User: The target is a bacterial metallopeptidase family protein.

Target sequence: MVNLSQKEFDRMVHLAIRRIPEAIRKQLHNIIITVQRRPSRKLLAELDLPADEPLLGIFQGTPLTERSATVPPLYPDTIFLFQEPLEAMCANLEELQLEIEITVVHEVAHYLGMGEAELAALGYE

Starting nanobody, numbered sequentially along the chain: QVQLQESGGGLVQAGGSLRLSCAASGNLFPNDYMGWYRQAPGKEREFVAAISGGRSTYYADSVKGRFTISRDNAKNTVYLQMNSLKPEDTAVYYCASRLKKYWGQGTQVTVSS

This is the structural model for those sequences.
């Protein structure tokens, strides 16, 4: 059972990000990564998900394929990671590191407008 | 263009078992997060079980120890083994991908006392 302090979890996030291929990882300097304890009820309702959904992460912002060249975004592009659901799904730290890596990669794919085939080519099939 | 189809529901006596299947068509990531959800008449949809991209599993407290989620990536299929069924488990069961918005039509499970 994984149960980390916030500082320990933040360190695990850094370790997981370093495993992400450079082509994807370089996009993260344009994206804020924020850790929250759990998804809010408001967020889950907005996503049409049950109140008890163990949401692992979510991208909020404007994907690059939809961005206006002349109108800046209203708020920074952000990937939220939810510590409680991530820890609850994992039996050990190795699983947690992998799960965080996969979560970030999938949210970056949303930011870039990547399809499933492009992710598979990078090894995240 | 992912489509999900649930199957395996039916009528079963309390204490019995059922195995639900969720077959995916299209380009589903083999390590994608998949979940099972249910909705009983007059209630909101609730979470039942999930299997992560790393193949870790998570269960709602009401089903822990009785239900088991698993996946077969070669068949693009996720399963929910439901044992020791109770009348309170009566609901329409849905599967969904984490990339969401892809919900199946659901499969009815009815547990009689």
């Amino acid at each position: 059972m994984v149960n980390l302090s916030q500082k320990e979890f933040d360190r695990m996030v850094h370790l997981a990000i370093r495993r992400i291929p450079e082509a994807i990882r370089k996009q993260l300097h344009n994206i804020i990564i924020t850790v929250q304890r759990r998804p809010s009820r408001k967020l889950l309702a907005e996503l049409d998900l049950p109140a008890d959904e163990p949401l692992l992460g979510i991208f909020q912002g404007t994907p690059l394929t939809e961005r206006s060249a002349t109108v800046p975004p209203l708020y920074p592009d952000t990937i939220f990671l939810f510590q409680e659901p991530l820890e609850a799904m994992c039996a050990n730290l190795e699983e947690l590191q992998l799960e965080i890596e996969i979560t970030v990669v999938h949210e970056v794919a949303h930011y870039l407008g990547m399809g499933e085939a492009e992710l598979a080519a990078l090894g995240y099939e | 263009q992912v489509q999900l189809q649930e199957s395996g529901g039916g009528l079963v006596q309390a204490g019995g078992s059922l195995r639900l299947s969720c077959a995916a068509s299209g380009n589903l990531f083999p390590n994608d997060y998949m979940g099972w959800y249910r909705q009983a008449p007059g209630k909101e949809r609730e979470f039942v079980a999930a299997i992560s991209g790393g193949r870790s599993t998570y269960y709602a407290d009401s089903v822990k120890g009785r239900f088991t989620i698993s996946r077969d990536n070669a068949k693009n299929t996720v399963y929910l083994q439901m044992n020791s069924l109770k009348p309170e488990d009566t609901a329409v069961y849905y599967c969904a991908s984490r990339l969401k918005k892809y919900w199946g039509q659901g499969t009815q499970v009815t547990v009689s006392s």

Model: All structures and binding effects described here are predictions, not measurements.

User: Is S52→N + G54→F in the binder harmful or helpful to the complex?

Model: Helpful, by prediction, and this variant becomes the parent sequence. Both CDR2 positions give up hydrogen bonds to target E99. N52 instead bonds to the backbone of target M89, while F54 lays a ring against target E95 and L98, plausibly burying surface that glycine cannot. The pose also shifts, and binder R98 gains a salt bridge to target E99, so the credit cannot be assigned to either substitution.

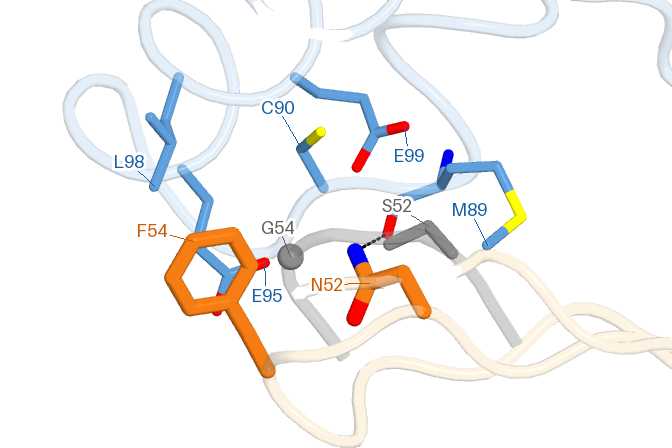
S52→N + G54→F near target M89, E95, L98 and E99, with old side chains gray, new ones orange and target residues blue. These views use one predicted model apiece and draw its polar contacts as dashes; the discussion ignores those that don't recur across predictions.

User: What does F54→Y + Y58→G do to affinity?

Model: It sharply lowers predicted affinity. In the parent sequence, F54 meets target E95 and L98, and Y58 meets target P54 and A88. The variant cannot be placed reliably, so blaming the missing ring at 58 or the added hydroxyl at 54 is conjecture.

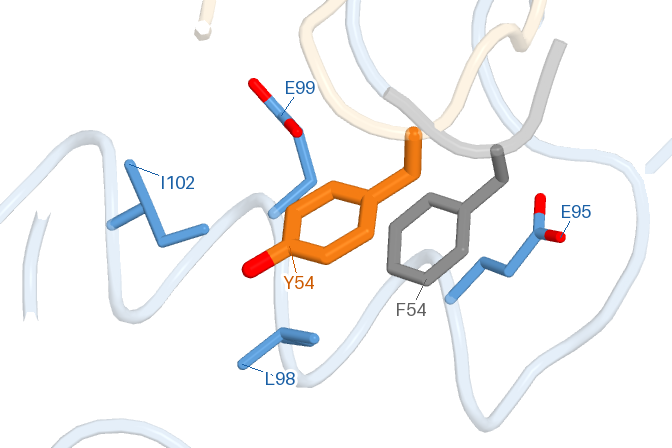
F54→Y beside target E95, L98, E99 and I102.

User: Does N52→D + S56→T leave binding intact?

Model: No, modelled binding is severely impaired. N52 and S56 normally hydrogen-bond to the target's M89 backbone and E95, respectively. No dependable pose emerges, but aspartate cannot donate asparagine's hydrogen bond and may be repelled by nearby target glutamates.

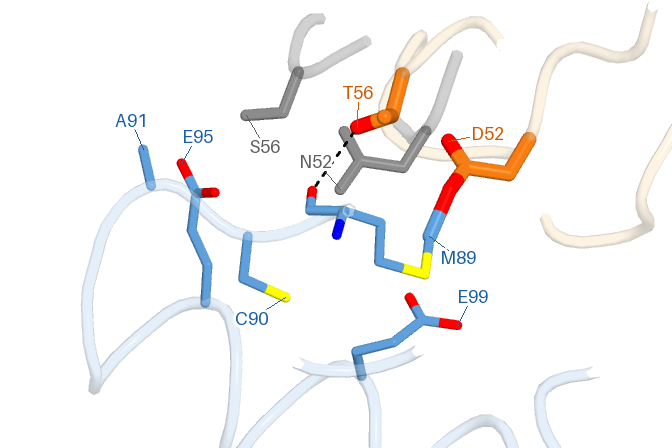
N52→D + S56→T near target M89, E95 and E99.

User: Comment on whether F29→L + I51→T favours or disfavours binding.

Model: It strongly disfavours predicted binding. F29 in CDR1 rests against target E116, L119 and E125, whereas leucine only grazes target H106 and M114. Position 51 loses a marginal contact with target M89, and binder R98 leaves target H106. Lost aromatic packing may contribute.

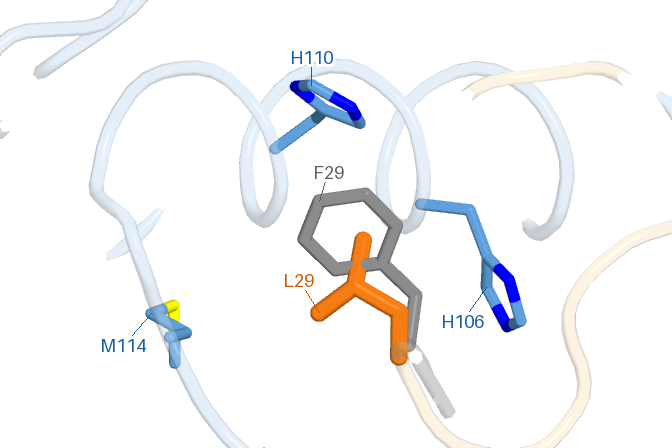
F29→L near target H106, H110 and M114, with the old binder overlaid on the new pose.

User: Does N31→Q + N52→D confer improved recognition of the target?

Model: No, computed recognition is far worse, with no trustworthy pose. The substitutions alter N31, which touches target I102, and N52, which bonds to the target's M89 backbone. Aspartate at 52 is again suspect, though not isolated.

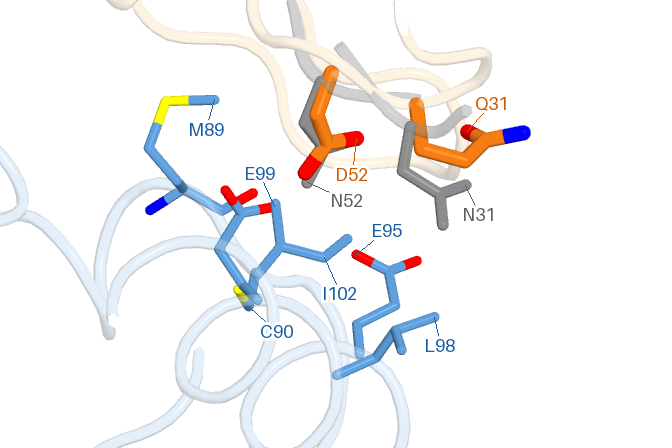
N31→Q + N52→D overlaid on the parent pose, near target M89, E99 and I102.

User: Is N31→T + Y58→K harmful or helpful?

Model: Harmful, the predictions say. Position 31 loses target I102, and K58 lies against target M89 instead of P54 and A88. Binder R45 gains a bond to the target's D48 backbone, but flexible lysine may cover the nonpolar patch less well than a ring.

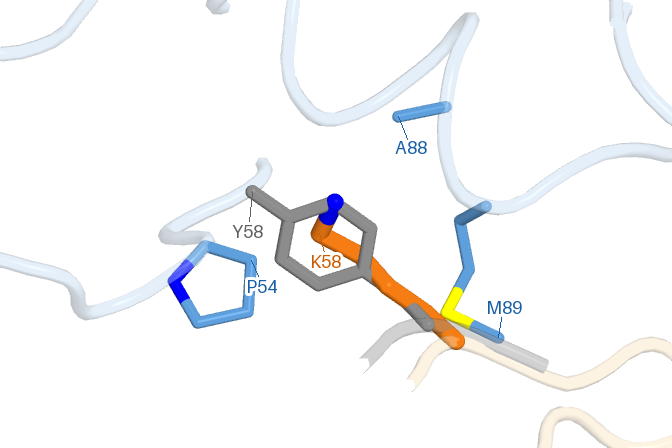
Y58→K beside target P54, A88 and M89.

User: What does L28→Q + Y33→F do to affinity?

Model: Nothing meaningful; predicted affinity holds steady, and the parent sequence stays. Either ring at 33 contacts target M89, suggesting the hydroxyl is dispensable. Position 28 loses its faint contact with target E125, and binder F29 also leaves that residue.

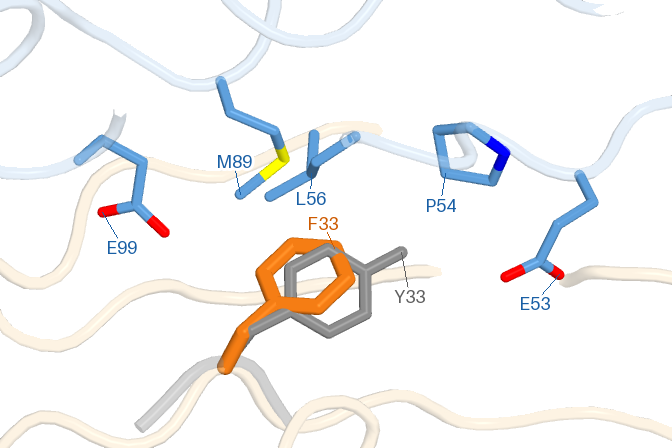
Y33→F among target E53, L56 and M89.

User: Does F29→D + R98→V leave binding intact?

Model: No, it is expected to impair binding greatly. R98 in CDR3 has a salt bridge to target E99, a hydrogen bond to T103 and contact with H106. The variant's placement is uncertain, but valine cannot supply those polar bonds, and D29 would bring negative charge near target E116 and E125.

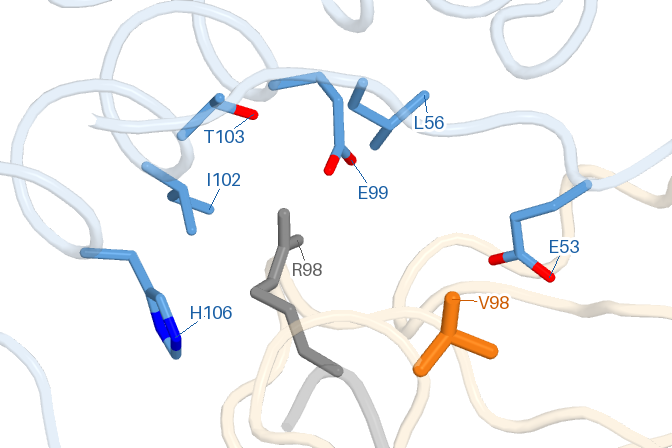
R98→V overlaid on the parent pose, near target E99, T103 and H106.

User: Does P30→Y + F54→N favour or disfavour binding?

Model: It heavily disfavours modelled binding and leaves the pose unresolved. P30 ordinarily meets target E125, and F54 meets target E95 and L98. A small amide may replace the ring poorly, and removing proline may loosen CDR1.

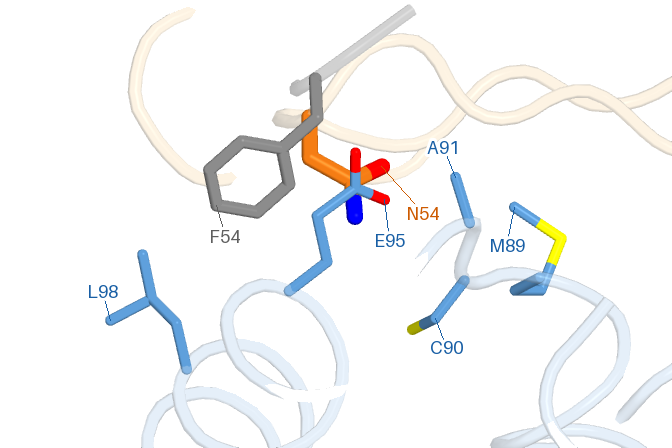
F54→N overlaid on the parent pose, near target E95 and L98.

User: Does N52→S + K100→R improve recognition?

Model: No, predicted recognition worsens greatly. Serine only brushes target M89 and E99, perhaps being too short for the backbone bond. R100 keeps lysine's salt bridge to target E53 but loses contact with target L49, so either substitution could be responsible.

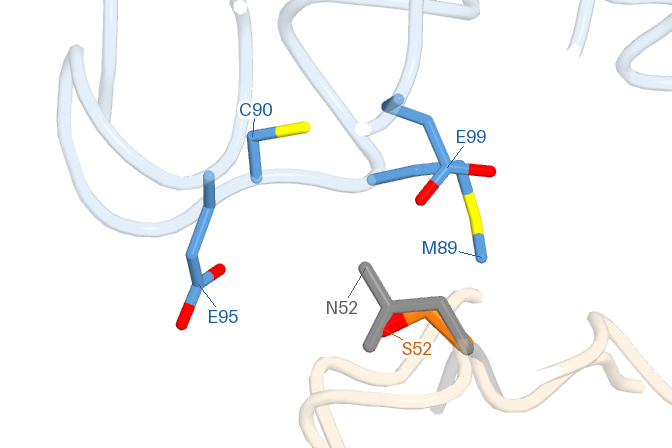
N52→S near target M89, E95 and E99.

User: Is L28→T + N52→L harmful or helpful?

Model: Very harmful in the model, which finds no convincing pose. L28 has only a glancing contact with target E125, so the likelier cause is leucine at 52, whose side chain cannot hydrogen-bond to the target's M89 backbone.

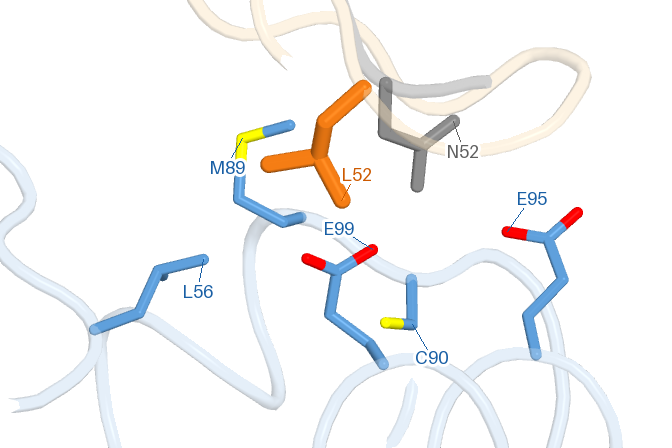
N52→L overlaid on the parent pose, near target L56, M89 and E99.

User: What does I51→V + F54→W do to affinity?

Model: It lowers computed affinity steeply. I51 hardly reaches target M89, while F54 sits against target E95 and L98. Tryptophan may be too bulky there, but without a reliable pose the contacts cannot settle it.

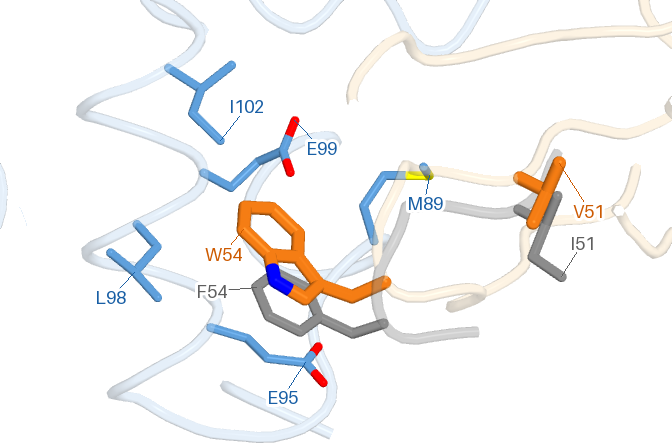
I51→V + F54→W near target M89, E95, L98 and I102.

User: Does Y33→L + F54→G leave binding intact?

Model: No, it impairs predicted binding. L33 keeps target M89 and adds L56, and the binder's Q1 backbone gains a bond to target E116. Glycine, however, loses target L98 and scarcely reaches E95, which probably outweighs those gains.

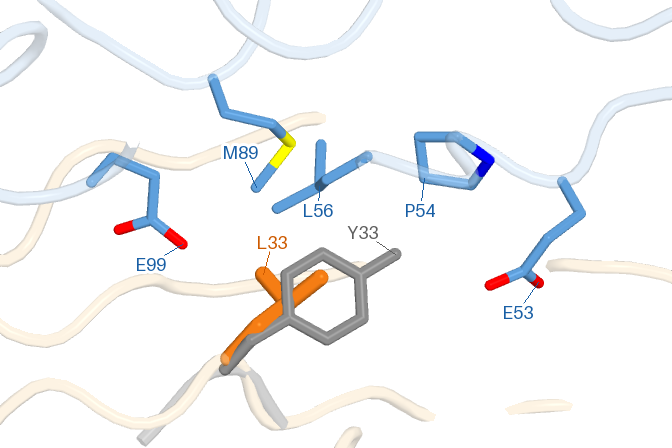
Y33→L beside target P54, L56 and M89.

User: Comment on whether L28→I + R98→Y favours or disfavours binding.

Model: It strongly disfavours computed binding. Y98 trades arginine's contacts with target E99, T103 and H106 for target L55, L56 and a bond to the G57 backbone, while I28 makes no lasting contact. Losing a positive charge at this acidic surface is a plausible cost.

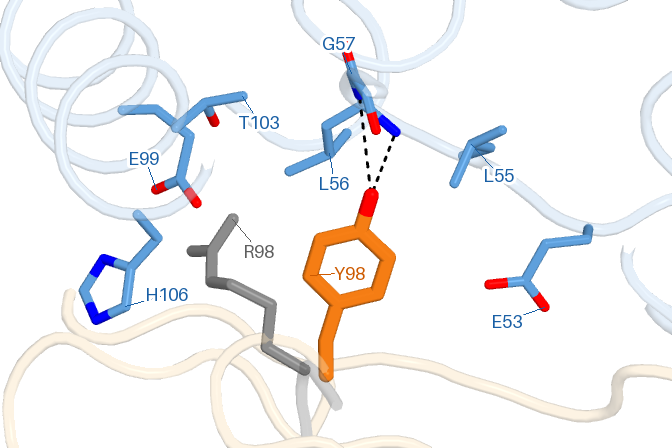
R98→Y among target L55, L56, G57, E99 and H106.

User: Does L28→G + S56→D confer improved recognition?

Model: No, modelled recognition is much worse, and the pose is undetermined. S56 hydrogen-bonds to target E95, which would likely repel aspartate. Glycine at 28, where leucine skims target E125, may also make CDR1 floppier.

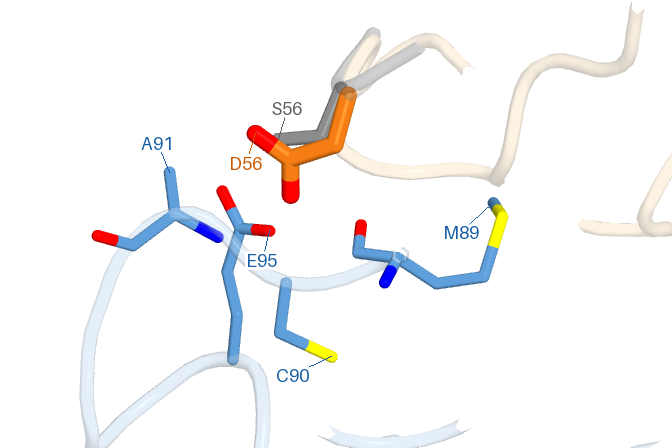
S56→D overlaid on the parent pose, near target M89, A91 and E95.

User: Is N52→R + R98→Y harmful or helpful?

Model: It is predicted to be very harmful, with no credible pose. Tyrosine cannot form R98's salt bridge to target E99, and arginine may be too long for N52's place against target M89, despite its suitable charge.

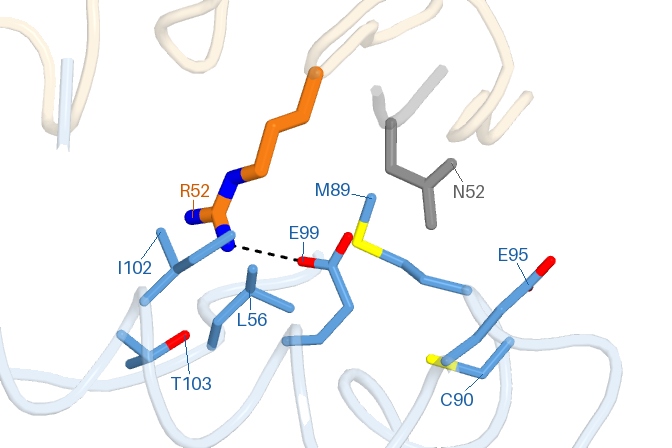
N52→R near target M89, E95 and E99.

User: What does N31→T + L99→F do to affinity?

Model: It raises predicted affinity, and this variant becomes the parent sequence. T31 keeps target I102 and adds a hydrogen bond to the target's E125 backbone. In CDR3, L99 only grazes target H106, H110 and E116, whereas F99 settles against H106, whose ring may suit an aromatic partner. N31→T made no stable contact when paired with Y58→K, so its value may depend on context.

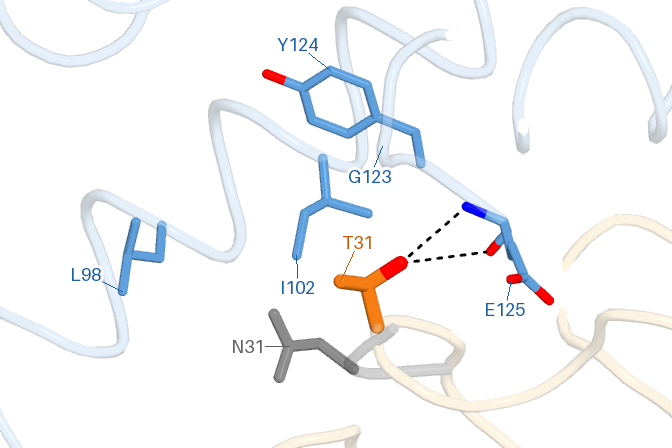
N31→T near target I102, Y124 and E125.

User: Does P30→S + K100→Y leave binding intact?

Model: Yes, and modelled binding improves, so both substitutions join the parent sequence. K100 has no stable target contact by this stage, but Y100 hydrogen-bonds to target H106 and lies against H106, E116 and L119, a likely source of the gain. S30 has less contact with target E125 than proline did, while binder T31 gains packing and a backbone-to-backbone bond there. Binder R98 exchanges its bonds to target E99 and T103 for a salt bridge to E53.

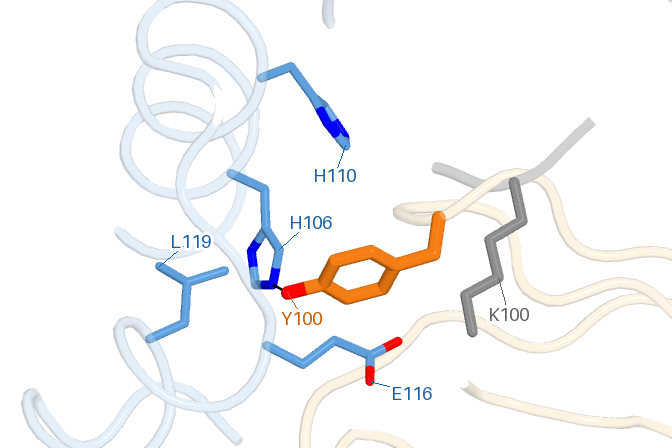
K100→Y among target H106, H110, E116 and L119.

User: Does Y33→Q + Y58→A favour or disfavour binding?

Model: It greatly disfavours predicted binding. Both positions still touch target M89, but 33 loses target L56, and 58 loses target P54 and A88. Binder N52 also loses its bonds to target E95 and E99, and binder T31 its packing against target E125. The rings may both cover nonpolar surface and steady their neighbours.

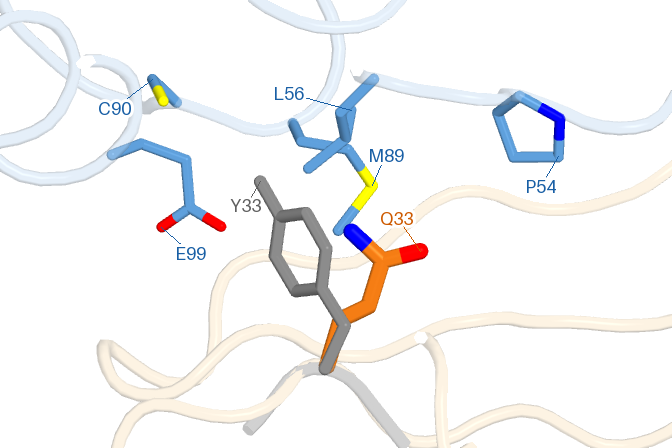
Y33→Q near target P54, L56 and M89.

User: Which design is best overall, and what does this target want from a binder?

Model: The best carries P30→S + N31→T + S52→N + G54→F + L99→F + K100→Y. It is predicted to bind far better than the start, with a confidently modelled interface.

Final sequence: QVQLQESGGGLVQAGGSLRLSCAASGNLFSTDYMGWYRQAPGKEREFVAAINGFRSTYYADSVKGRFTISRDNAKNTVYLQMNSLKPEDTAVYYCASRFYKYWGQGTQVTVSS

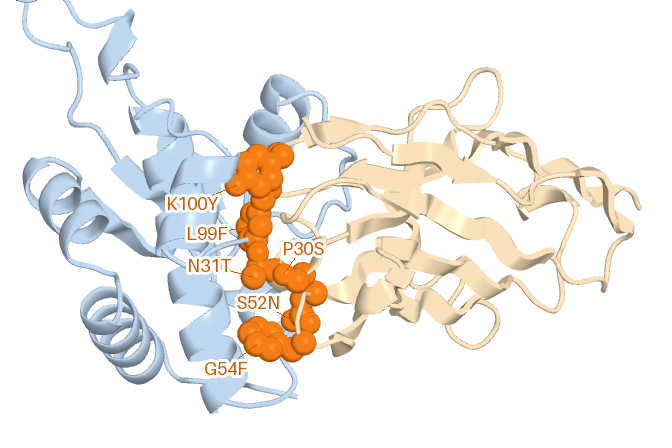
The whole final complex, with the target pale blue, the binder pale orange and side chains that differ from the start as orange spheres.

The predictions favour aromatic side chains across the site, though paired substitutions make each position's share an inference. Binder Y33 and Y58 cover target P54, L56, A88 and M89, with phenylalanine apparently tolerated at 33. Binder F54 meets target E95, L98 and I102, while F99 and Y100 gather around target H106. The binder's unchanged framework residues Y37 and F47 hold the target loop from P50 to P54.

They also favour well-placed polar groups: asparagine at 52 for the target's M89 backbone, E95 and E99, serine at 56 for target E95, threonine at 31 for the target's E125 backbone, and arginine at 98 for a nearby target glutamate.

They disfavour variants that put aspartate at binder 29, 52 or 56, remove the ring at 29 or 58, or replace N52, F54 or R98. At 54, even variants carrying tyrosine or tryptophan fare poorly, which suggests that fit matters as well as aromatic character.